# Substitutions in a minibinder against biotin synthase

The target was the radical SAM core domain of biotin synthase from Nitrobacter hamburgensis.

Target sequence: NHVETANLLSIKTGGCPEDCGYCSQSAHYDSGVKATKLMDREAVIETARRARDAGASRFCMAAAWRNPKDRDLDRVCDMVSAVKELGLETCATLGMLTPDQARRLHDAGLDFYNHNVDTSPEFYGNIITTRTMQDRIDTLAHAREAGLKVCCGGIIGLGEQVGDRLGMLMLLANLPAHPESVPINMWNEVKSVPVNDTAERPDPIALVRMIAVARIMMPR

Starting binder sequence: MTVKEVKELGKKLKPILKELGAEQRAEMPDGAIVQFDFDTDELINLDGEAEPDQEIKFIQLTFTRR

In silico complex, binder last:
Amino acid sequence: NHVETANLLSIKTGGCPEDCGYCSQSAHYDSGVKATKLMDREAVIETARRARDAGASRFCMAAAWRNPKDRDLDRVCDMVSAVKELGLETCATLGMLTPDQARRLHDAGLDFYNHNVDTSPEFYGNIITTRTMQDRIDTLAHAREAGLKVCCGGIIGLGEQVGDRLGMLMLLANLPAHPESVPINMWNEVKSVPVNDTAERPDPIALVRMIAVARIMMPR
Amino acid sequence: MTVKEVKELGKKLKPILKELGAEQRAEMPDGAIVQFDFDTDELINLDGEAEPDQEIKFIQLTFTRR
């Protein structure tokens, strides 16, 4: 049997200027995650080669950014092209994108862009104040217009109500095109972030229910 | 929640996840992803072995539309 797997490499960790209340990468909190600079192209390629040799079909690159600077995007595009040349599907999560940036990534060989909405529009501001839900929706639109496939989902266990979970799924289902992949994350404790102080951890069965509902709302 | 606990959860959820066409993953605090393998009941970490007692950041269920 052929097994499709995905591998995620953090090409830049820590130091993110966003205040997301769950995020170990945020410069606003002392989570123990250290800020790093963007990885060298050759280190990324070596990691991707190992993933390919281990059977991965997709290689994903994540950077802890609010949005990429153009010089950094040039470097990421070089990484994307090199990883694509290894025969892997490519995915990236780089924060907010302009239409030009999304187009440049697509032209470099990027297949998927991952950009979550995290929660419902109504609950969003309780967790994140440094960017808006509309900012996230705009990036999804820019990615889709550029020809990128989209991975988009959210997080539960942030203190939201069940209605917020359904509201998030309605947001996804009402996008002009449904995301190609829908990852739903359940929060587990991360040291020294605000959500640890207030949120009650949901039962994993809630996660199963959400993915089942998402599957119904956004079928094949 | 630890890597060991995520593996045990994967075993319990396997029949439901297979019916839904979903995968179970976990994200570590440093961003690394491990995936529950339905054939072996192990968490696969392509970058190395995850220790059973390591804490995770997220449990994720995901599907890809077909």
């Amino acid at each position: 049997n052929h097994v499709e797997t995905a591998n995620l490499l953090s090409i830049k960790t820590g130091g993110c200027p966003e205040d997301c209340g769950y995020c170990s990468q945020s410069a606003h909190y002392d989570s123990g995650v250290k800020a790093t600079k963007l990885m060298d192209r050759e280190a990324v390629i070596e990691t991707a080669r190992r993933a390919r040799d281990a059977g991965a079909s997709r290689f994903c690159m994540a950077a802890a950014w609010r949005n990429p600077k153009d010089r950094d995007l040039d470097r990421v595009c070089d990484m994307v092209s090199a990883v694509k040349e290894l025969g892997l599907e490519t995915c990236a999560t780089l924060g907010m994108l302009t239409p030009d940036q999304a187009r440049r990534l697509h032209d470099a060989g990027l297949d998927f862009y991952n950009h979550n909405v995290d929660t419902s529009p109504e609950f969003y501001g309780n967790i994140i104040t440094t960017r808006t839900m509309q900012d996230r929706i705009d990036t999804l639109a820019h990615a889709r217009e550029a020809g990128l496939k989209v991975c988009c989902g959210g997080i539960i266990g942030l203190g939201e109500q069940v209605g917020d979970r359904l509201g998030m799924l309605m947001l996804l289902a009402n996008l002009p095109a449904h995301p190609e992949s829908v990852p739903i994350n359940m929060w587990n404790e991360v040291k020294s972030v605000p959500v640890n102080d207030t949120a009650e951890r949901p039962d994993p069965i809630a996660l199963v229910r959400m993915i089942a509902v998402a599957r119904i709302m956004m079928p094949r | 929640m630890t890597v060991k606990e995520v593996k045990e959860l994967g075993k319990k959820l396997k029949p439901i996840l297979k019916e839904l066409g979903a995968e179970q993953r976990a994200e570590m605090p440093d961003g690394a992803i491990v995936q529950f393998d339905f054939d072996t009941d192990e968490l696969i970490n392509l970058d190395g072995e995850a220790e059973p007692d390591q804490e995770i950041k997220f449990i994720q269920l995901t599907f890809t539309r077909r």

All structures were computer models, and every effect on binding was predicted by scoring them, not measured.

## Step 1: F58W/L61W

Two residues on binder strand 4 became tryptophan. F58 had rested against target Y22, I155, N185 and W187, while L61 paired with the backbone of target I184 and touched L207, V208 and I211.

The variant ranked lower than the start, which remained the incumbent. W58 no longer reached target Y22, and although W61 kept its partners, binder L13 and I59 lost target V208 and L207, respectively. The bigger rings probably crowded their surroundings.

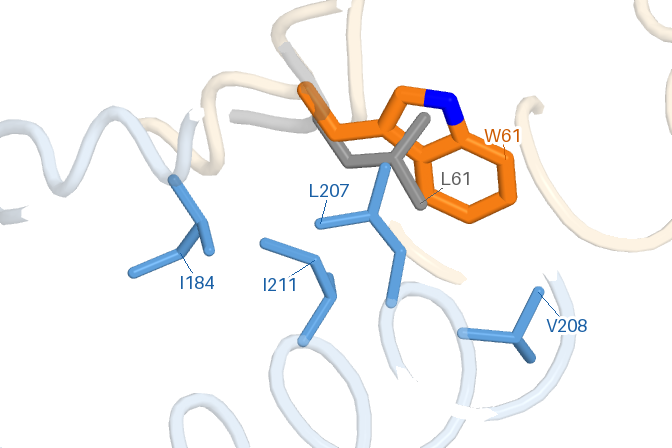
L61W beside target I184, L207, V208 and I211, with the old side chain gray, the new one orange and target residues blue. Throughout, dashed lines are the polar contacts of just the one model drawn; the text goes by what most predictions agree on, which may be fewer bonds.

## Step 2: P29A/D47P

Binder P29, in a loop, had made a backbone hydrogen bond to target S24, and D47 on strand 3 had only grazed target R50.

The pair was predicted to be neutral and was dropped. A29 kept the bond, which evidently did not require proline. P47 found no stable partner, and contact with target N7 passed from binder L46 to N45.

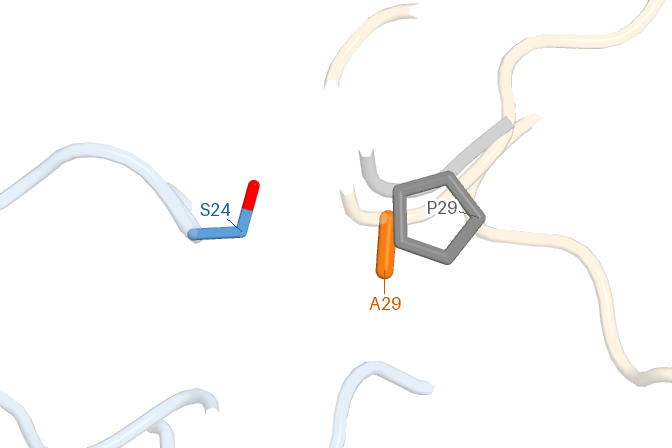
P29A shown with target S24.

## Step 3: L13F/F63D

L13 on binder helix 1 had touched target V208. F63 on strand 4 had paired with the backbone of target V182 and lain among V182, I211, A214 and R215.

The ranking hardly moved, and the incumbent stayed. D63 gave up the pairing and packing for a salt bridge to target R215, while F13 spread over target P204, I205 and V208. These additions may have offset the missing ring.

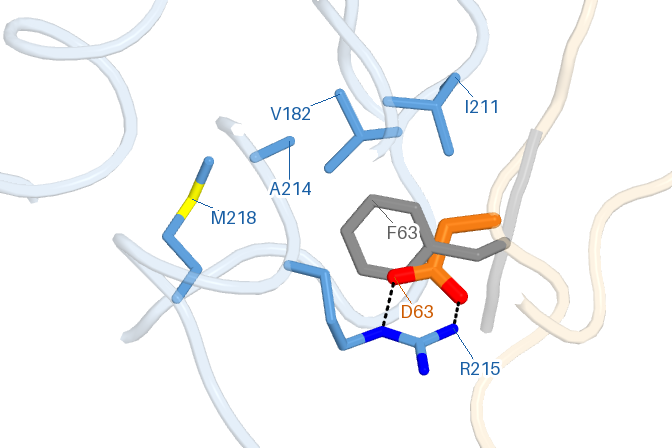
F63D among target V182, I211, A214, R215 and M218.

## Step 4: L20F/R66M

L20 on binder helix 1 had leaned on target A212 and hydrogen-bonded through its backbone to R215. The binder's terminal R66 had sat near a like charge, target R220.

A large predicted loss ruled the pair out. The binder could not be placed reliably, so no contacts explained the result. One possibility was that a rigid ring at position 20 did not fit against the target helix.

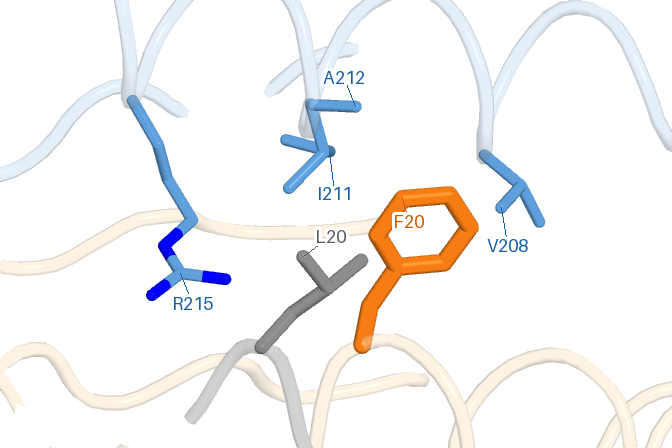
L20F with target V208, I211, A212 and R215.

## Step 5: R66L

Binder R66 alone became leucine, removing the positive charge near target R220.

By the score this was a tie, and it was not kept. L66 settled against target E180 and binder D47 engaged target L8 and S10, but binder L46 and T62 lost contacts. Charge repulsion here seemed minor, and the tolerance for leucine cast suspicion on L20F in step 4.

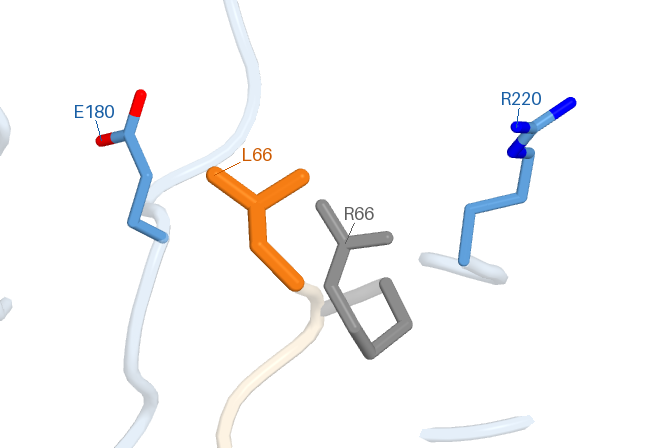
R66L near target E180 and R220.

## Step 6: L9S

L9 on binder helix 1, which had lain against target P204, became serine.

The substitution was predicted to be neutral, leaving the incumbent in place. S9 only brushed P204, while binder M1, E19 and L20 picked up target M186, R215 and I211, respectively. The leucine contact was probably either minor or readily compensated.

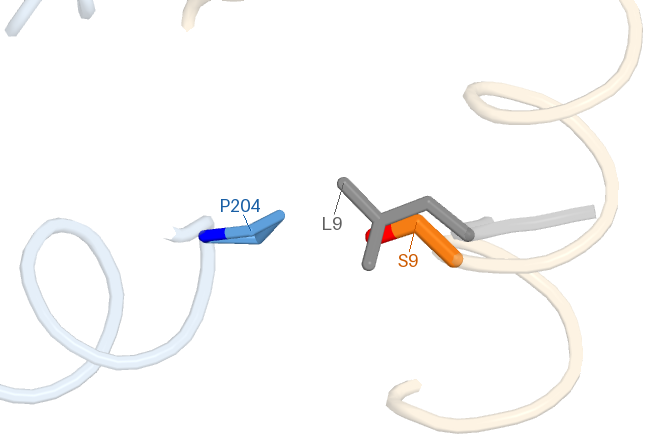
L9S next to target P204.

## Step 7: I33Q/D47N

I33 on binder strand 2 had touched target L8, and D47 on strand 3 had scarcely reached the target.

The pair was superior by the score and became the incumbent. Q33 still touched L8, while N47 hydrogen-bonded to the backbone of target L8 and nestled against L8 and L9. Binder L46 added a backbone bond to target N7. A neutral amide, able to donate a hydrogen bond, plausibly suited this leucine-bearing strand better than a carboxylate, though neither substitution was tried alone.

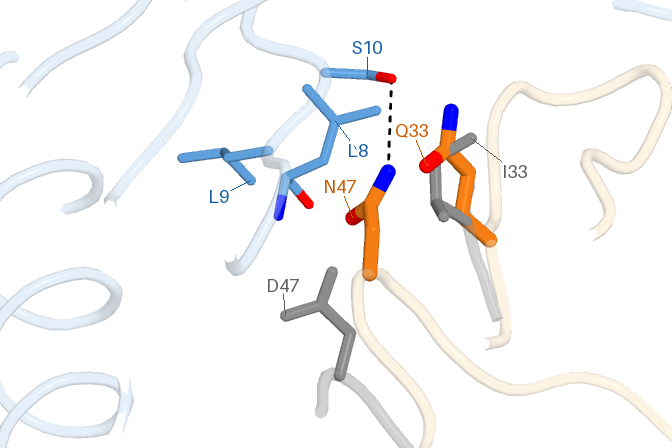
D47N and I33Q with target L8, L9 and S10, the old binder superimposed on the new pose.

## Step 8: F63L/R66E

Binder F63 had occupied the site formed by target V182, I211, A214 and R215, while binder R66 now only skimmed target R220.

Neither a gain nor a loss was predicted, and the pair was set aside. L63 kept the backbone pairing and all the packing except that with V182. E66 stayed marginal to R220, so the charge reversal produced no salt bridge.

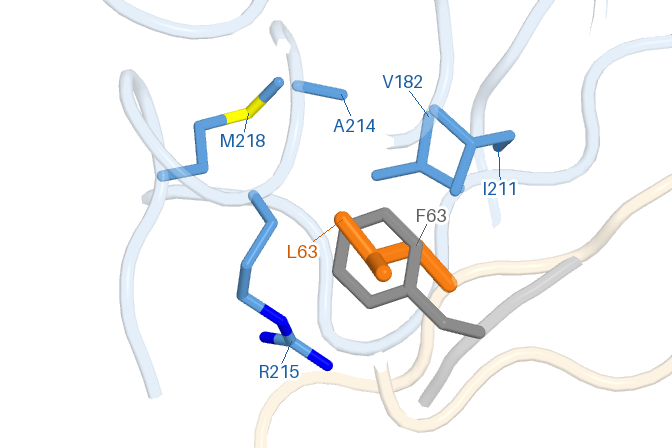
F63L among target V182, I211, A214, R215 and M218.

## Step 9: T64Y/R65W

T64, ending binder strand 4, had hydrogen-bonded to target S181. Binder R65 had paired with the backbone of target E180, bonded to those of H178 and P179, and lain against H178, M218 and R220.

This variant ranked far lower and was discarded. Y64 touched S181 without the hydrogen bond, and W65 left H178 and P179 while gaining S181 and V182. The binder shifted, and helix 1 lost its packing with target V208 and A212. Two adjacent aromatics may have levered it out of position.

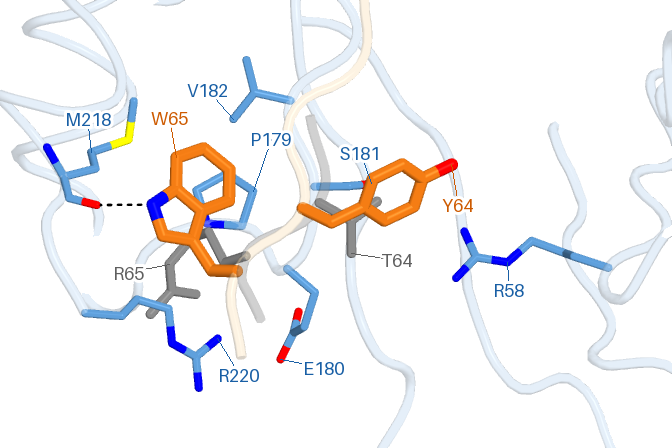
R65W and T64Y with target P179, E180, S181, V182, M218 and R220.

## Step 10: L9I/L20R

On binder helix 1, L9 had touched target P204, and L20 had covered target I211 and A212 while its backbone bonded to R215.

The pair was predicted to be deleterious, so the incumbent held. I9 still met P204, whereas R20 retained only the backbone bond. Since position 9 had tolerated serine, the likelier cause was a charged residue replacing leucine on a nonpolar patch.

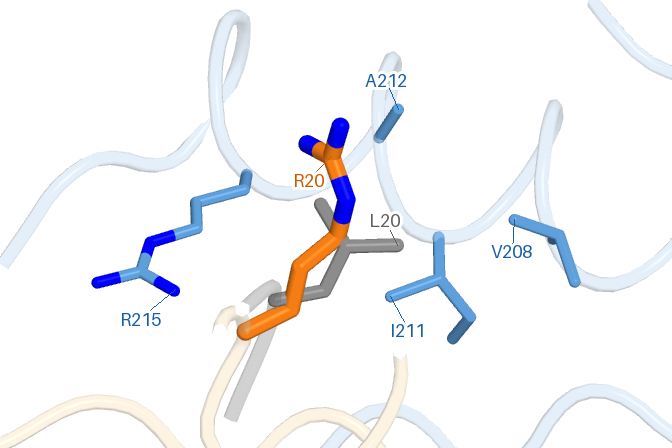
L20R beside target V208, I211, A212 and R215.

## Step 11: I59S/Q60L

On binder strand 4, I59 had both paired with and rested against target M186. Binder Q60 had lain across target P183 and N185, hydrogen-bonding to the latter.

Inferior by the score, the pair was rejected. S59 kept the M186 contacts, and L60 added target I184 but lost the bond to N185. That missing bond, or serine's smaller nonpolar surface, could have accounted for the decline.

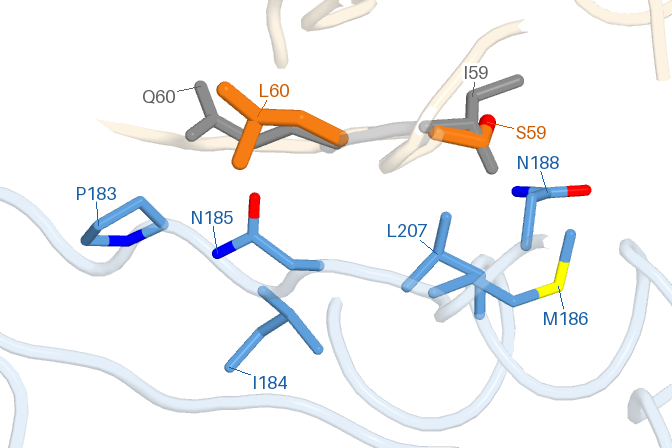
Q60L and I59S along target P183, I184, N185 and M186.

## Step 12: F63Y

This substitution added a hydroxyl to binder F63, whose ring had sat among target V182, I211, A214 and R215.

The result was a predicted gain, and Y63 joined Q33 and N47 in the incumbent. Tyrosine preserved the packing and strand pairing and added hydrogen bonds to the backbones of target M218 and R220. The hydroxyl probably satisfied polar groups at the edge of this largely nonpolar site. Elsewhere, binder L46 and N47 lost their bonds to target N7 and L8.

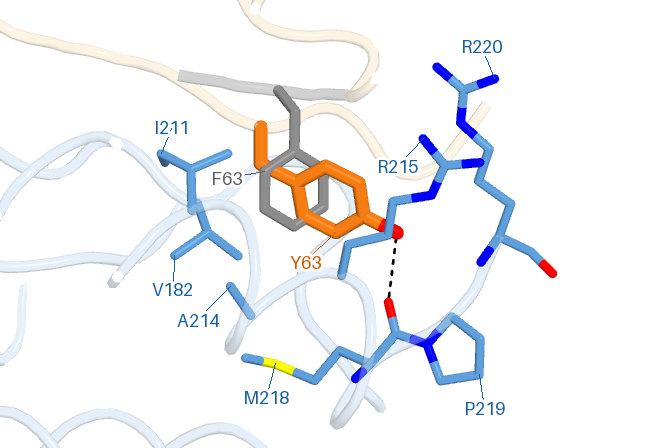
F63Y with target V182, I211, A214, R215, M218 and R220.

## Step 13: E23M

E23 on binder strand 1, which had no consistent partner on the target, became methionine.

The variant ranked level with the incumbent and was not adopted. M23 reached target V3, but this contact was probably too peripheral to matter.

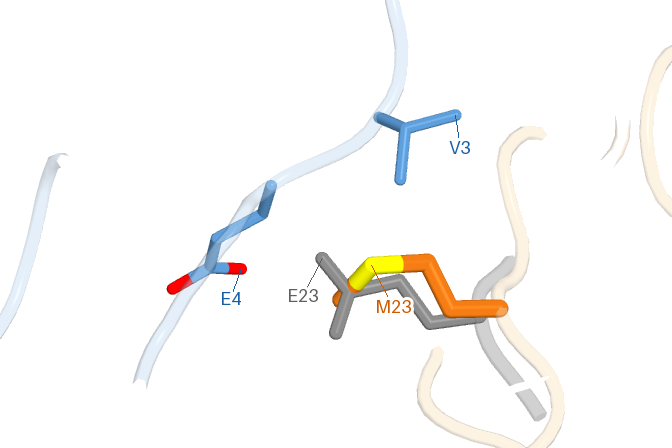
E23M near target V3 and E4.

## Step 14: F58M/I59F

Binder F58 had contacted target Y22, I155, N185 and W187, and binder I59 had lain paired against target M186.

The predicted effect was neutral, and the incumbent stood. M58 lost Y22 and I155, while F59 extended to target L207. Packing gained on one face of the strand may have balanced packing lost on the other.

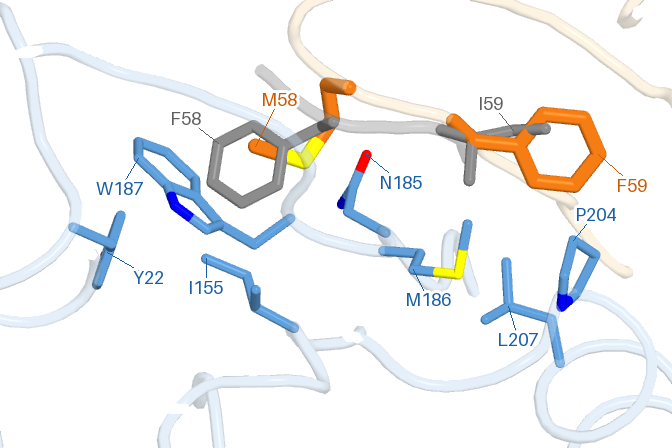
I59F and F58M with target Y22, I155, N185, M186, W187 and L207.

## Step 15: Q33E

Binder Q33, which had rested on target L8, became glutamate.

The score was essentially unchanged, so glutamine stayed. E33 touched L8 as isoleucine and glutamine had, suggesting that the side chain's carbons mattered more than its tip.

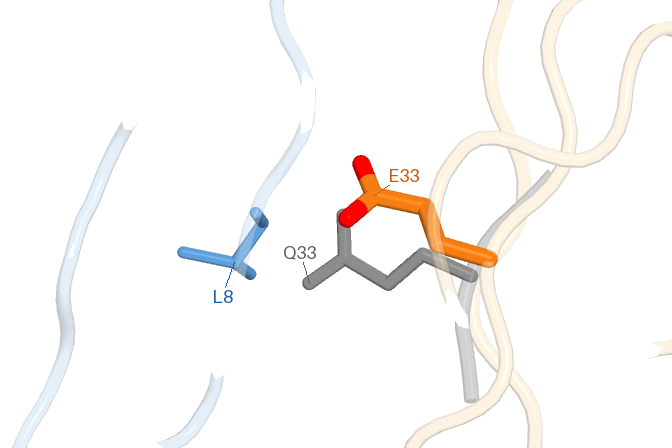
Q33E beside target L8.

## Step 16: Q33I/I56A

Binder Q33, against target L8, reverted to isoleucine. Binder loop residue I56, which had touched target N188 and bonded to it through the backbone, became alanine.

The pair tied with the incumbent and was not retained. I33 still met L8, and A56 kept the bond without the packing. The apparent indifference of position 33 pointed to D47N as the likelier contributor in step 7.

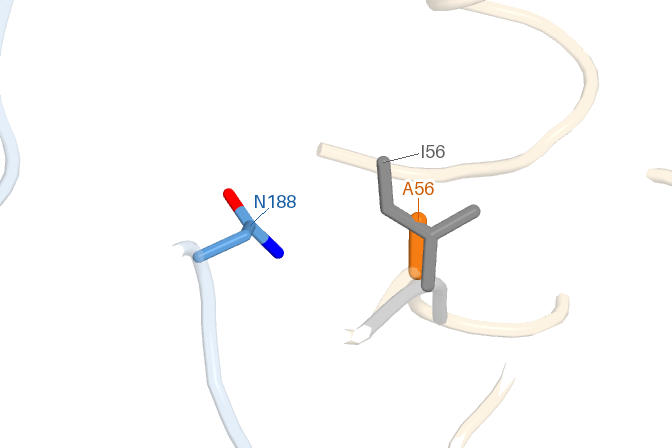
I56A next to target N188.

## Step 17: I59L/T64I

On binder strand 4, I59 had contacted only target M186, and T64 had hydrogen-bonded to target S181.

The pair ranked higher and was carried forward. L59 kept M186 and also reached target P204 and L207. I64 lost the hydrogen bond and made only glancing contact, but binder Y63 now leaned on target M218, and binder R65 bonded to the backbones of target H178 and P179 instead of P219. Leucine's different branching may have filled the space better, although the two effects were not separated.

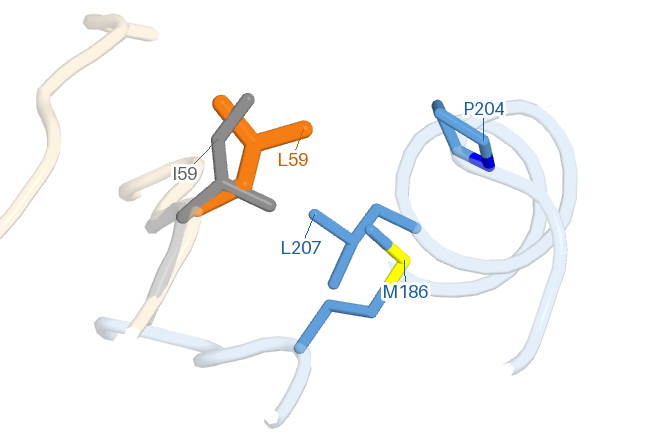
I59L with target M186, P204 and L207.

## The best design and what this target wanted

The best design carried I33Q/D47N/I59L/F63Y/T64I. It ranked far higher than the start, and its interface was modelled with confidence.

Final binder sequence: MTVKEVKELGKKLKPILKELGAEQRAEMPDGAQVQFDFDTDELINLNGEAEPDQEIKFLQLTYIRR

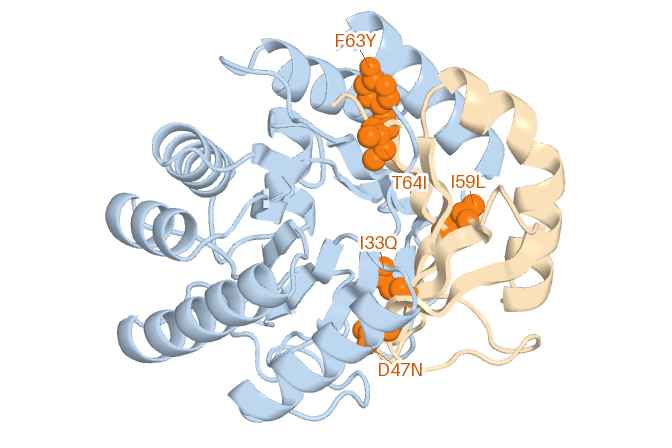
The whole final complex, with the target pale blue, the binder pale orange and side chains that differ from the start as orange spheres.

The predictions favored a binder strand paired along the target's backbone, with binder positions 57, 59, 61, 63 and 65 meeting target N188, M186, I184, V182 and E180. On one face they favored leucines at 59 and 61 against the target helix from P204 to I211, and tyrosine at 63 to combine packing with bonds to the target backbone. F63Y was the only gain traced to a single substitution. On the other face, the best design kept phenylalanine at 58 and a hydrogen-bonding glutamine at 60.

Around that strand, the predictions favored leucine at binder position 20 over target I211 and A212, arginine at 65 by target H178 and P179, and probably asparagine at 47 beside target L8. Binder positions 9, 23, 33, 56 and 66 appeared tolerant.

The predictions disfavored tryptophans at 58 and 61, large aromatics at 64 and 65, serine at 59 with leucine at 60, and probably a ring or a positive charge at 20. Each of these warnings came from a double substitution, so the blame on any single residue remained an inference.